# Substitutions in a minibinder against 8-oxo-dGTP diphosphatase

The target, 8-oxo-dGTP diphosphatase from Halieaceae: MPNTEPKVSLKVAVGVVVRGTQVCLSRRRAEQHLAGLWEFPGGKIESGETSQEALHRELFEELGILVNASEPLQTVGHDYASRRVELQCWFVTDFSGEPVGKEGQEVTWVAIDECGEYPMPPPNRVILDSLRRRLASGQVK

The starting minibinder, 63 residues long: SLEEEIKEFFAALEGLPPEEREQYEKLFKIYANLYKSSKDEKKSEKQRKKLLKFLRIFFEFIR

Modelled complex:
């Protein structure tokens, strides 16, 4: 077996922002690549910051919210034609402010049970499964 | 200017509850560190623009 893992070309912090039974999704703008698909908000982890710092910065940039606490949820790898992407996903329920598309993107709350009706890139569906498993462990009858 | 906007940012922080001040200071430090650590002119300009955007969003939020 190889002694090393494949080199990751891009690391991305992804925020799974939850309020009750709803999760916050954003839609890629018409002038962007992959326009019209819905995704969990996030962005590239820059040199000089941690994954959690990138998460807090990106959620402020994109949604205008202050994240008060975040917890690791899952890391999801996905191969694209030109590079491998590692999505470092964070569970966020403790934040200040109301999410609003600060970059002109559409932002909405979606019932977690209804997210399957939204067109999303494949790695985001893996994230959704992880969220569902996390919440099922904490659900009350 | 950026220097003037940073001065206004810290002045505005004094009017916020301590918990909010702390969170905005943490964000500012993240943006400032990214800007200061940039060695390439293109990366430095990109991070400068992000810092300016952070400040703009902050002022929109408190106004």
């Amino acid at each position: 077996m190889p002694n090393t893992e494949p080199k990751v070309s891009l690391k991305v912090a992804v925020g799974v922002v939850v309020r009750g039974t709803q999760v916050c999704l954003s839609r890629r703008r018409a002038e962007q690549h992959l326009a019209g698909l819905w995704e969990f908000p996030g962005g590239k982890i820059e040199s000089g910051e941690t994954s959690q710092e990138a998460l807090h910065r990106e959620l402020f940039e994109e949604l205008g919210i202050l994240v008060n606490a975040s917890e690791p949820l899952q890391t999801v790898g996905h191969d694209y034609a030109s590079r491998r992407v590692e999505l470092q996903c964070w569970f966020v329920t403790d934040f200040s402010g109301e999410p609003v598309g600060k970059e002109g993107q559409e932002v909405t709350w979606v019932a977690i049970d209804e997210c399957g009706e939204y067109p999303m890139p494949p790695p985001n569906r893996v994230i959704l499964d992880s969220l569902r498993r996390r919440l099922a462990s904490g659900q009350v009858k | 200017s950026l220097e003037e906007e940073i001065k206004e940012f810290f002045a505005a922080l004094e009017g916020l509850p301590p918990e909010e001040r702390e969170q905005y200071e943490k964000l500012f430090k993240i943006y400032a560190n990214l800007y200061k650590s940039s060695k390439d002119e293109k990366k430095s300009e990109k991070q400068r623009k992000k810092l300016l955007k952070f400040l703009r969003i902050f002022f929109e939020f408190i106004r």

The site on the target combined a nonpolar patch, Phe60 and Leu66, with neighboring His56 and Arg57. Around these lay helical Glu53 and Glu61 and loops bearing Glu46, Glu49, Lys102 and Glu103. The binder faced this surface with helices 2 and 3.

All structures and effects on binding described here were predicted by computation, not measured. Each step altered the running best and was compared with it.

## Step 1: L34K and K46R

With L34K and K46R, predicted affinity decreased sharply, and the starting design remained the running best. In helix 2, binder Leu34 had rested against target Glu46, Glu49 and Arg57; lysine formed a salt bridge with Glu46 but left the others. Binder position 46, in helix 3, lost its marginal contact. The new ion pair may have been poor compensation for lost packing, although neither substitution was tested alone.

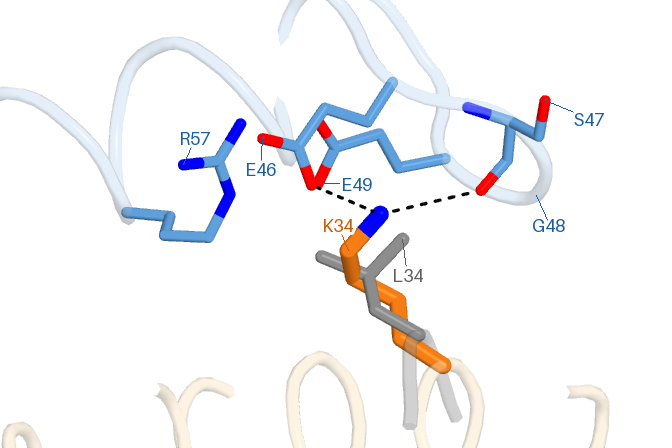
L34K beside target Glu46, Glu49 and Arg57, with the old side chain gray, the new one orange and target residues blue. Dashes in these pictures mark polar contacts in a single prediction; the text goes by what most predictions agree on, which may be fewer bonds.

## Step 2: K26Y and N33R

The pair K26Y and N33R was computed to be favorable and became part of the running best. Neither helix 2 position had made steady contact before. Now binder Tyr26 lay against target His56, while binder Arg33 formed a salt bridge with target Glu53 and a hydrogen bond to the backbone of target Gly48. An aromatic ring suits a histidine neighbor and arginine suits an acidic rim, so either could have contributed.

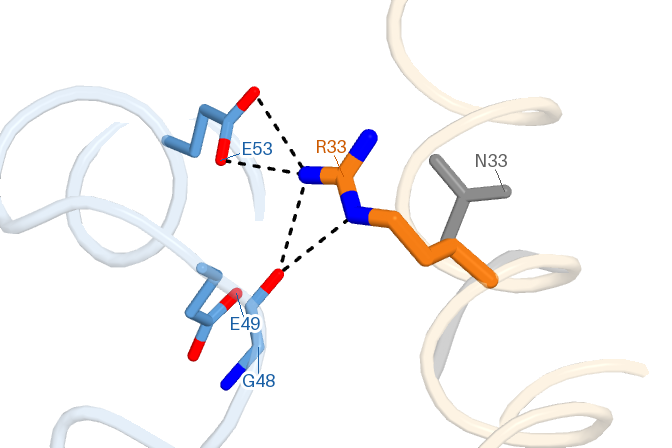
N33R with target Gly48, Glu49 and Glu53.

## Step 3: K50I

The K50I variant was predicted to bind far more weakly and was discarded. Binder Lys50, in helix 3, had formed a salt bridge with target Glu61, which isoleucine only grazed. That bridge apparently outweighed any repulsion between the lysine and nearby target Arg57.

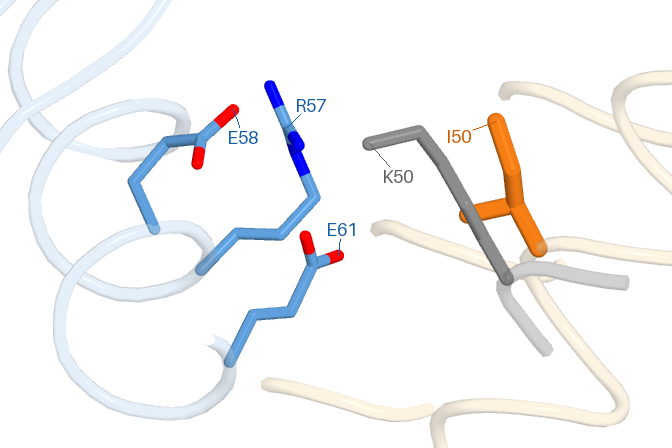
K50I with target Arg57, Glu58 and Glu61.

## Step 4: I57L

I57L left predicted affinity essentially unchanged and was not kept. Both isomers contacted target Phe60 from helix 3, suggesting that this nonpolar contact tolerated a change in branching.

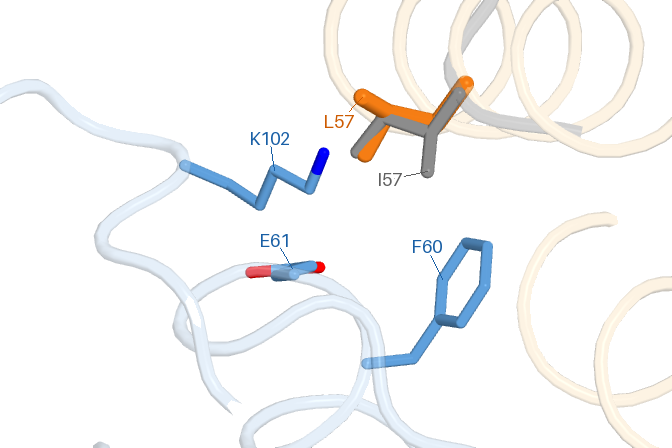
I57L with target Phe60, Glu61 and Lys102.

## Step 5: Y24R and L27V

Together, Y24R and L27V scored far below the running best and were dropped. In helix 2, binder Tyr24 had covered target Phe60 and Leu66, and binder Leu27 had met target His56 and Phe60. Neither replacement held a steady contact. The binder shifted, losing the hydrogen bond from its Tyr31 to target Glu61 and the salt bridge from its Lys53 to target Glu103. Introducing a charge while shortening a neighbor probably undermined the nonpolar center of the interface.

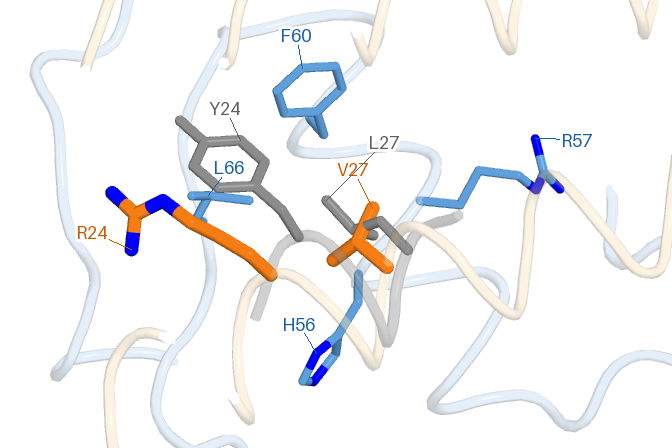
Y24R and L27V with target His56, Arg57, Phe60 and Leu66.

## Step 6: F58V and F61I

F58V and F61I proved about neutral for predicted affinity and were not retained. Both smaller helix 3 residues settled against target Phe60, which the phenylalanines had at most brushed. Binder Gln23 gained a hydrogen bond to the backbone of target Val67, while binder Lys53 lost its bridge to target Glu103. Gains and losses may have canceled.

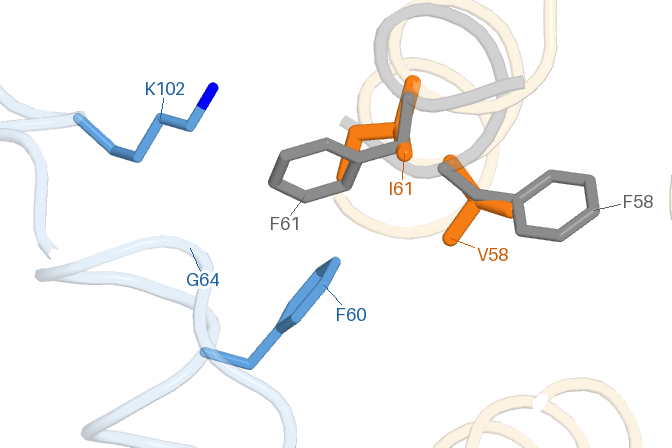
F58V and F61I with target Phe60, Gly64 and Lys102.

## Step 7: K43R

K43R scored about level with the running best, which stayed in place. In helix 3, binder Lys43 had scarcely reached target Glu46; arginine instead donated a hydrogen bond to the backbone of target Ser47. Such bonds often add little when they merely replace bonds to water.

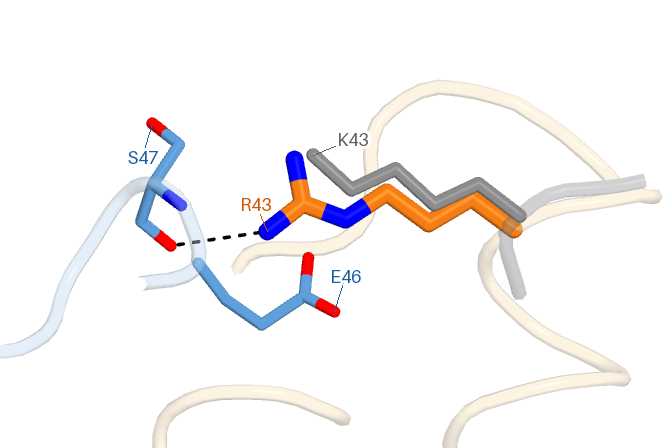
K43R with target Glu46 and Ser47.

## Step 8: L27P

L27P was expected to reduce affinity greatly and was rejected. Binder Leu27 had nestled against target His56 and Phe60, whereas the proline variant could not be placed reliably on the target. Proline lacks the backbone amide hydrogen that a helix needs, so it probably distorted helix 2 besides removing the leucine's packing.

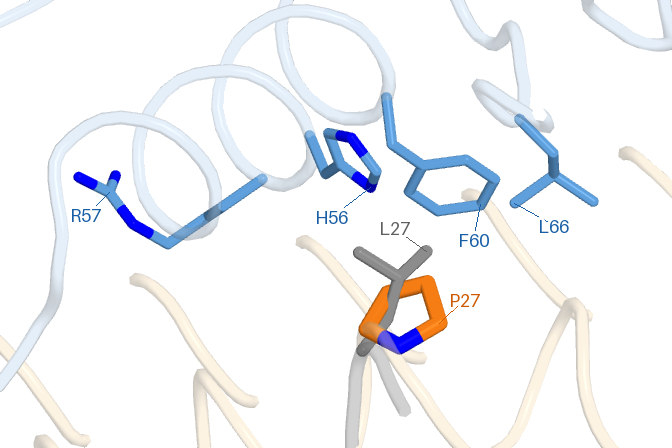
L27P with target His56, Arg57, Phe60 and Leu66.

## Step 9: L34Y and F58I

Combining L34Y with F58I was computed to be highly unfavorable, and neither was kept. Binder Leu34 had touched target Glu46, Gly48, Glu49 and Arg57; tyrosine engaged only Glu46, though with a hydrogen bond. Binder position 58 lost its faint contact with target Phe60. Elsewhere, binder Arg33 lost its hydrogen bond to target Gly48, and binder Lys50 and Lys53 lost their salt bridges. The bulky ring may have fitted poorly against the target loop.

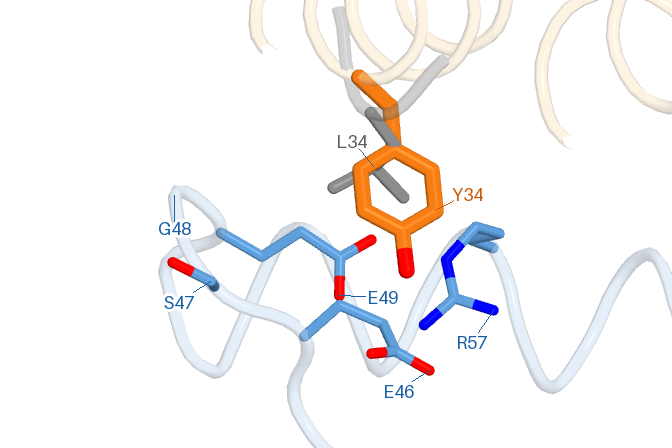
L34Y with target Glu46, Gly48, Glu49 and Arg57.

## Step 10: Q23N and F58I

Q23N with F58I made no appreciable difference to predicted affinity, so the running best stood. In helix 2, binder Asn23 preserved glutamine's contact with target Leu66 and its hydrogen bond to target Asn68. Binder Ile58 again made no lasting contact, and binder Lys53 again lost its bridge. Because F58I was tolerated here, L34Y was the likelier cause of the decline in step 9.

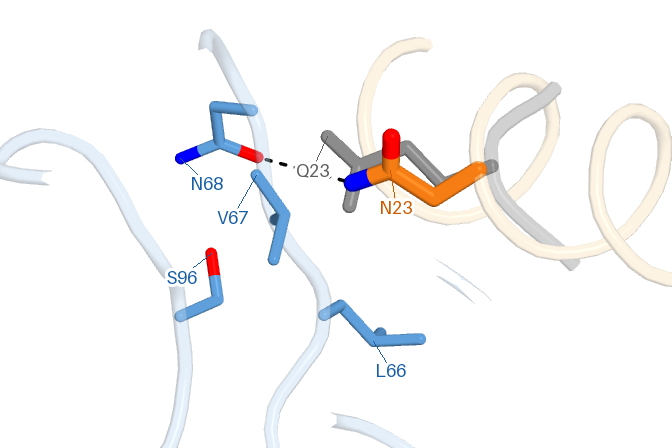
Q23N with target Leu66, Val67, Asn68 and Ser96.

## Step 11: I30V and F54H

After I30V and F54H, predicted affinity decreased, and both were set aside. Binder Val30, in helix 2, kept isoleucine's contacts with target Glu53 and Arg57. In helix 3, however, binder His54 gave up phenylalanine's contact with target Phe60 and only skimmed target Glu61. Despite some new contacts elsewhere, binder Tyr24 also left Phe60, and binder Lys50 lost its salt bridge. The more polar ring at position 54 seemed the likelier cause, but it was not isolated.

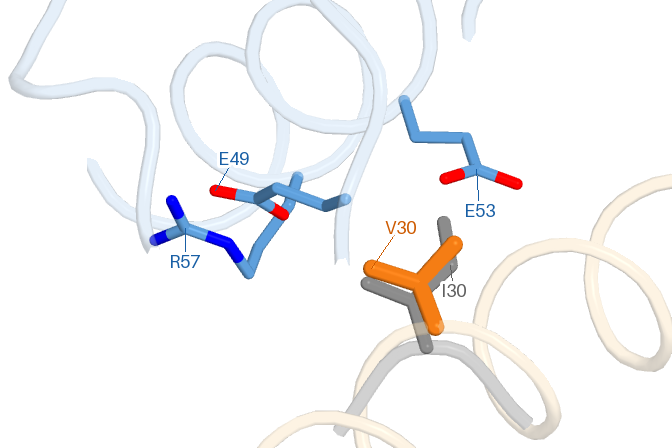
I30V with target Glu49, Glu53 and Arg57.

## Step 12: L51F and K53F

The design carrying L51F and K53F was predicted to bind more tightly and became the running best. In helix 3, binder position 53 exchanged a salt bridge with target Glu103 for packing against target Glu61, while binder position 51 had no steady contact before or after. A ring can lie along the methylene groups of glutamate, but these contacts did not establish which substitution mattered.

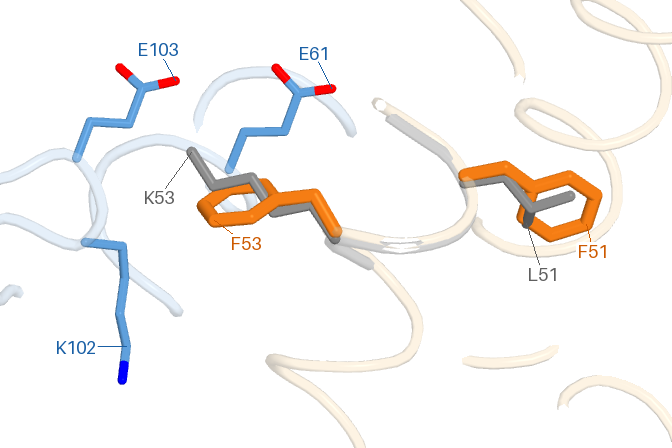
L51F and K53F with target Glu61, Lys102 and Glu103.

## Step 13: Y24F

Y24F increased predicted affinity and was carried forward. Either ring contacted target Phe60 and Leu66, but removing the hydroxyl plausibly made burial on this nonpolar patch less costly. Other contacts also appeared: binder Glu20 met target Leu66, binder Ile57 met target Glu61, and binder Glu60 formed a salt bridge with target Lys102.

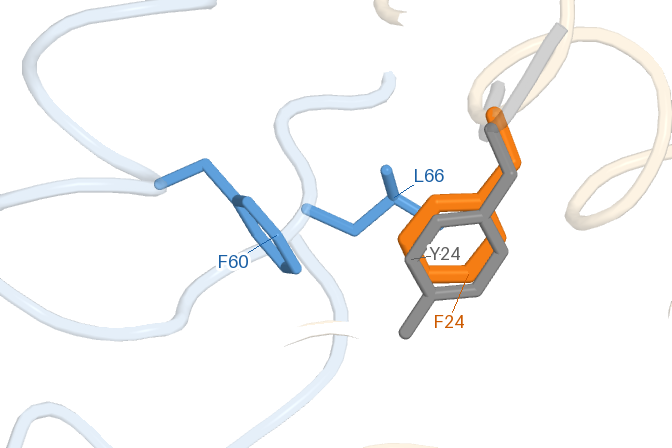
Y24F with target Phe60 and Leu66.

## Step 14: I30L

The I30L variant scored below the running best and was not adopted. Binder Ile30 had contacted target Glu53, and leucine reached target Arg57 as well. Binder Leu34 gained contact with target Gly48, but binder Phe61 parted from target Phe60. The local contacts did not explain the decline; altered branching may have changed how the binder sat.

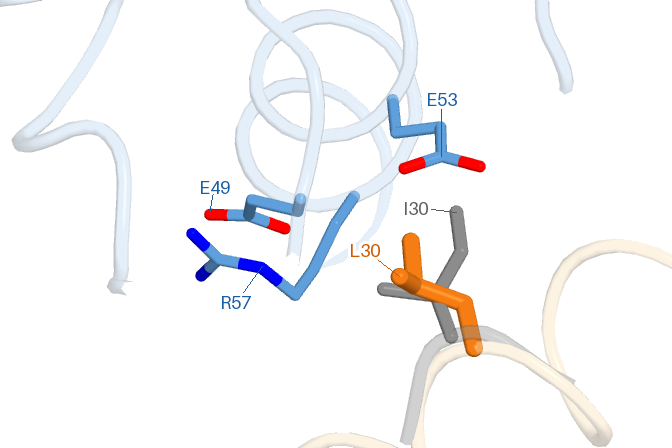
I30L with target Glu49, Glu53 and Arg57.

## Step 15: E19V and F24Y

E19V together with F24Y was expected to reduce affinity, and the pair was discarded. Binder position 19, in helix 2, made no steady contact in either form. Binder Tyr24 still met target Phe60 and Leu66, but the packing that binder Glu20 and Ile57 had gained in step 13 disappeared, as did contact between binder Tyr26 and target Glu53. This agreed with a preference for phenylalanine, although E19V may also have contributed.

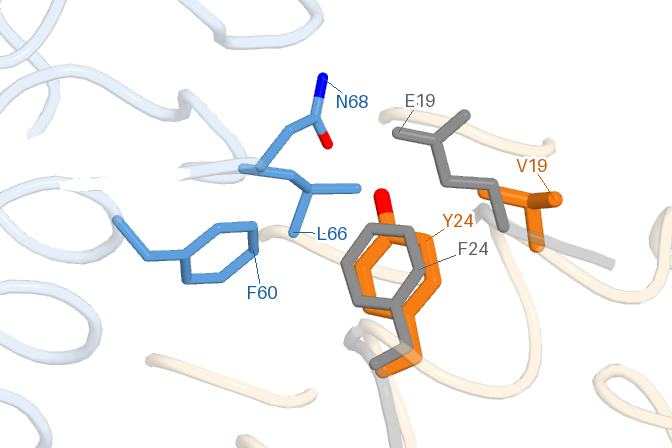
E19V and F24Y with target Phe60, Leu66 and Asn68.

## Step 16: F53D

F53D was computed to be roughly neutral, so phenylalanine stayed. Binder Phe53 had by then lain against target Glu61, Lys102 and Glu103, and aspartate held none of these contacts. Meanwhile, binder Leu34 gained contact with target Arg57, and binder Lys46 formed a salt bridge with target Glu46. Either these gains compensated, or the benefit in step 12 owed less to this ring than to removing lysine or adding binder Phe51.

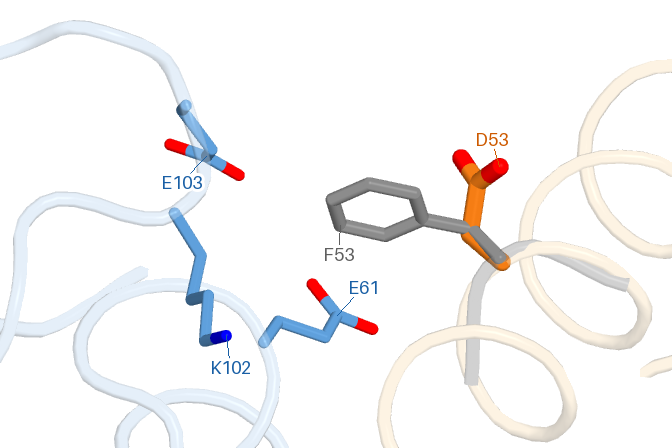
F53D with target Glu61, Lys102 and Glu103.

## The resulting design

The overall best carried Y24F, K26Y, N33R, L51F and K53F. It scored far above the starting design, and its interface was predicted with confidence.

Its sequence: SLEEEIKEFFAALEGLPPEEREQFEYLFKIYARLYKSSKDEKKSEKQRKKFLFFLRIFFEFIR

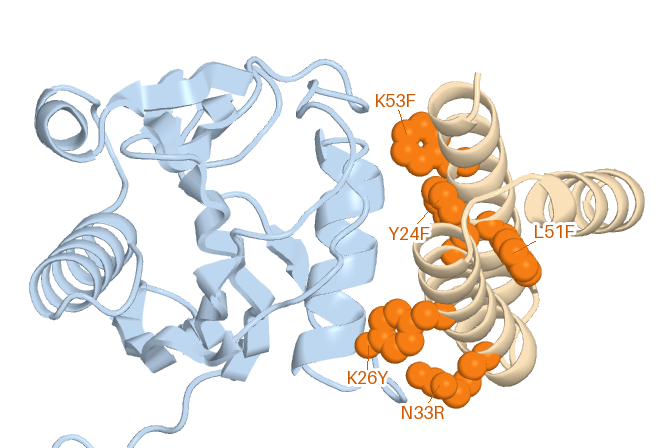
The final complex, with the target pale blue, the binder pale orange and side chains that differ from the start as orange spheres.

## What this target wants from a binder

The predictions favored a nonpolar center over target Phe60 and Leu66, supplied by binder Phe24, Leu27 and Phe54 and supported by Ile57 and Phe61. Phenylalanine was preferred to tyrosine at position 24, whereas positions 57, 58 and 61 tolerated other nonpolar side chains. Along helix 2, the best design retained Ile30 and Leu34, and Tyr26 with Arg33 was favored as a pair, reaching target His56, Glu53 and Gly48.

Among polar contacts, the predictions favored a positive side chain, binder Lys50, opposite target Glu61, which also accepted a hydrogen bond from binder Tyr31. The salt bridge from binder position 53 was dispensable.

They disfavored proline within helix 2, isoleucine at position 50 and leucine at position 30. Paired substitutions also cautioned against charged, polar or shorter residues at binder positions 24, 54 and 27, respectively, and against trading the broad packing of Leu34 for a polar contact with target Glu46.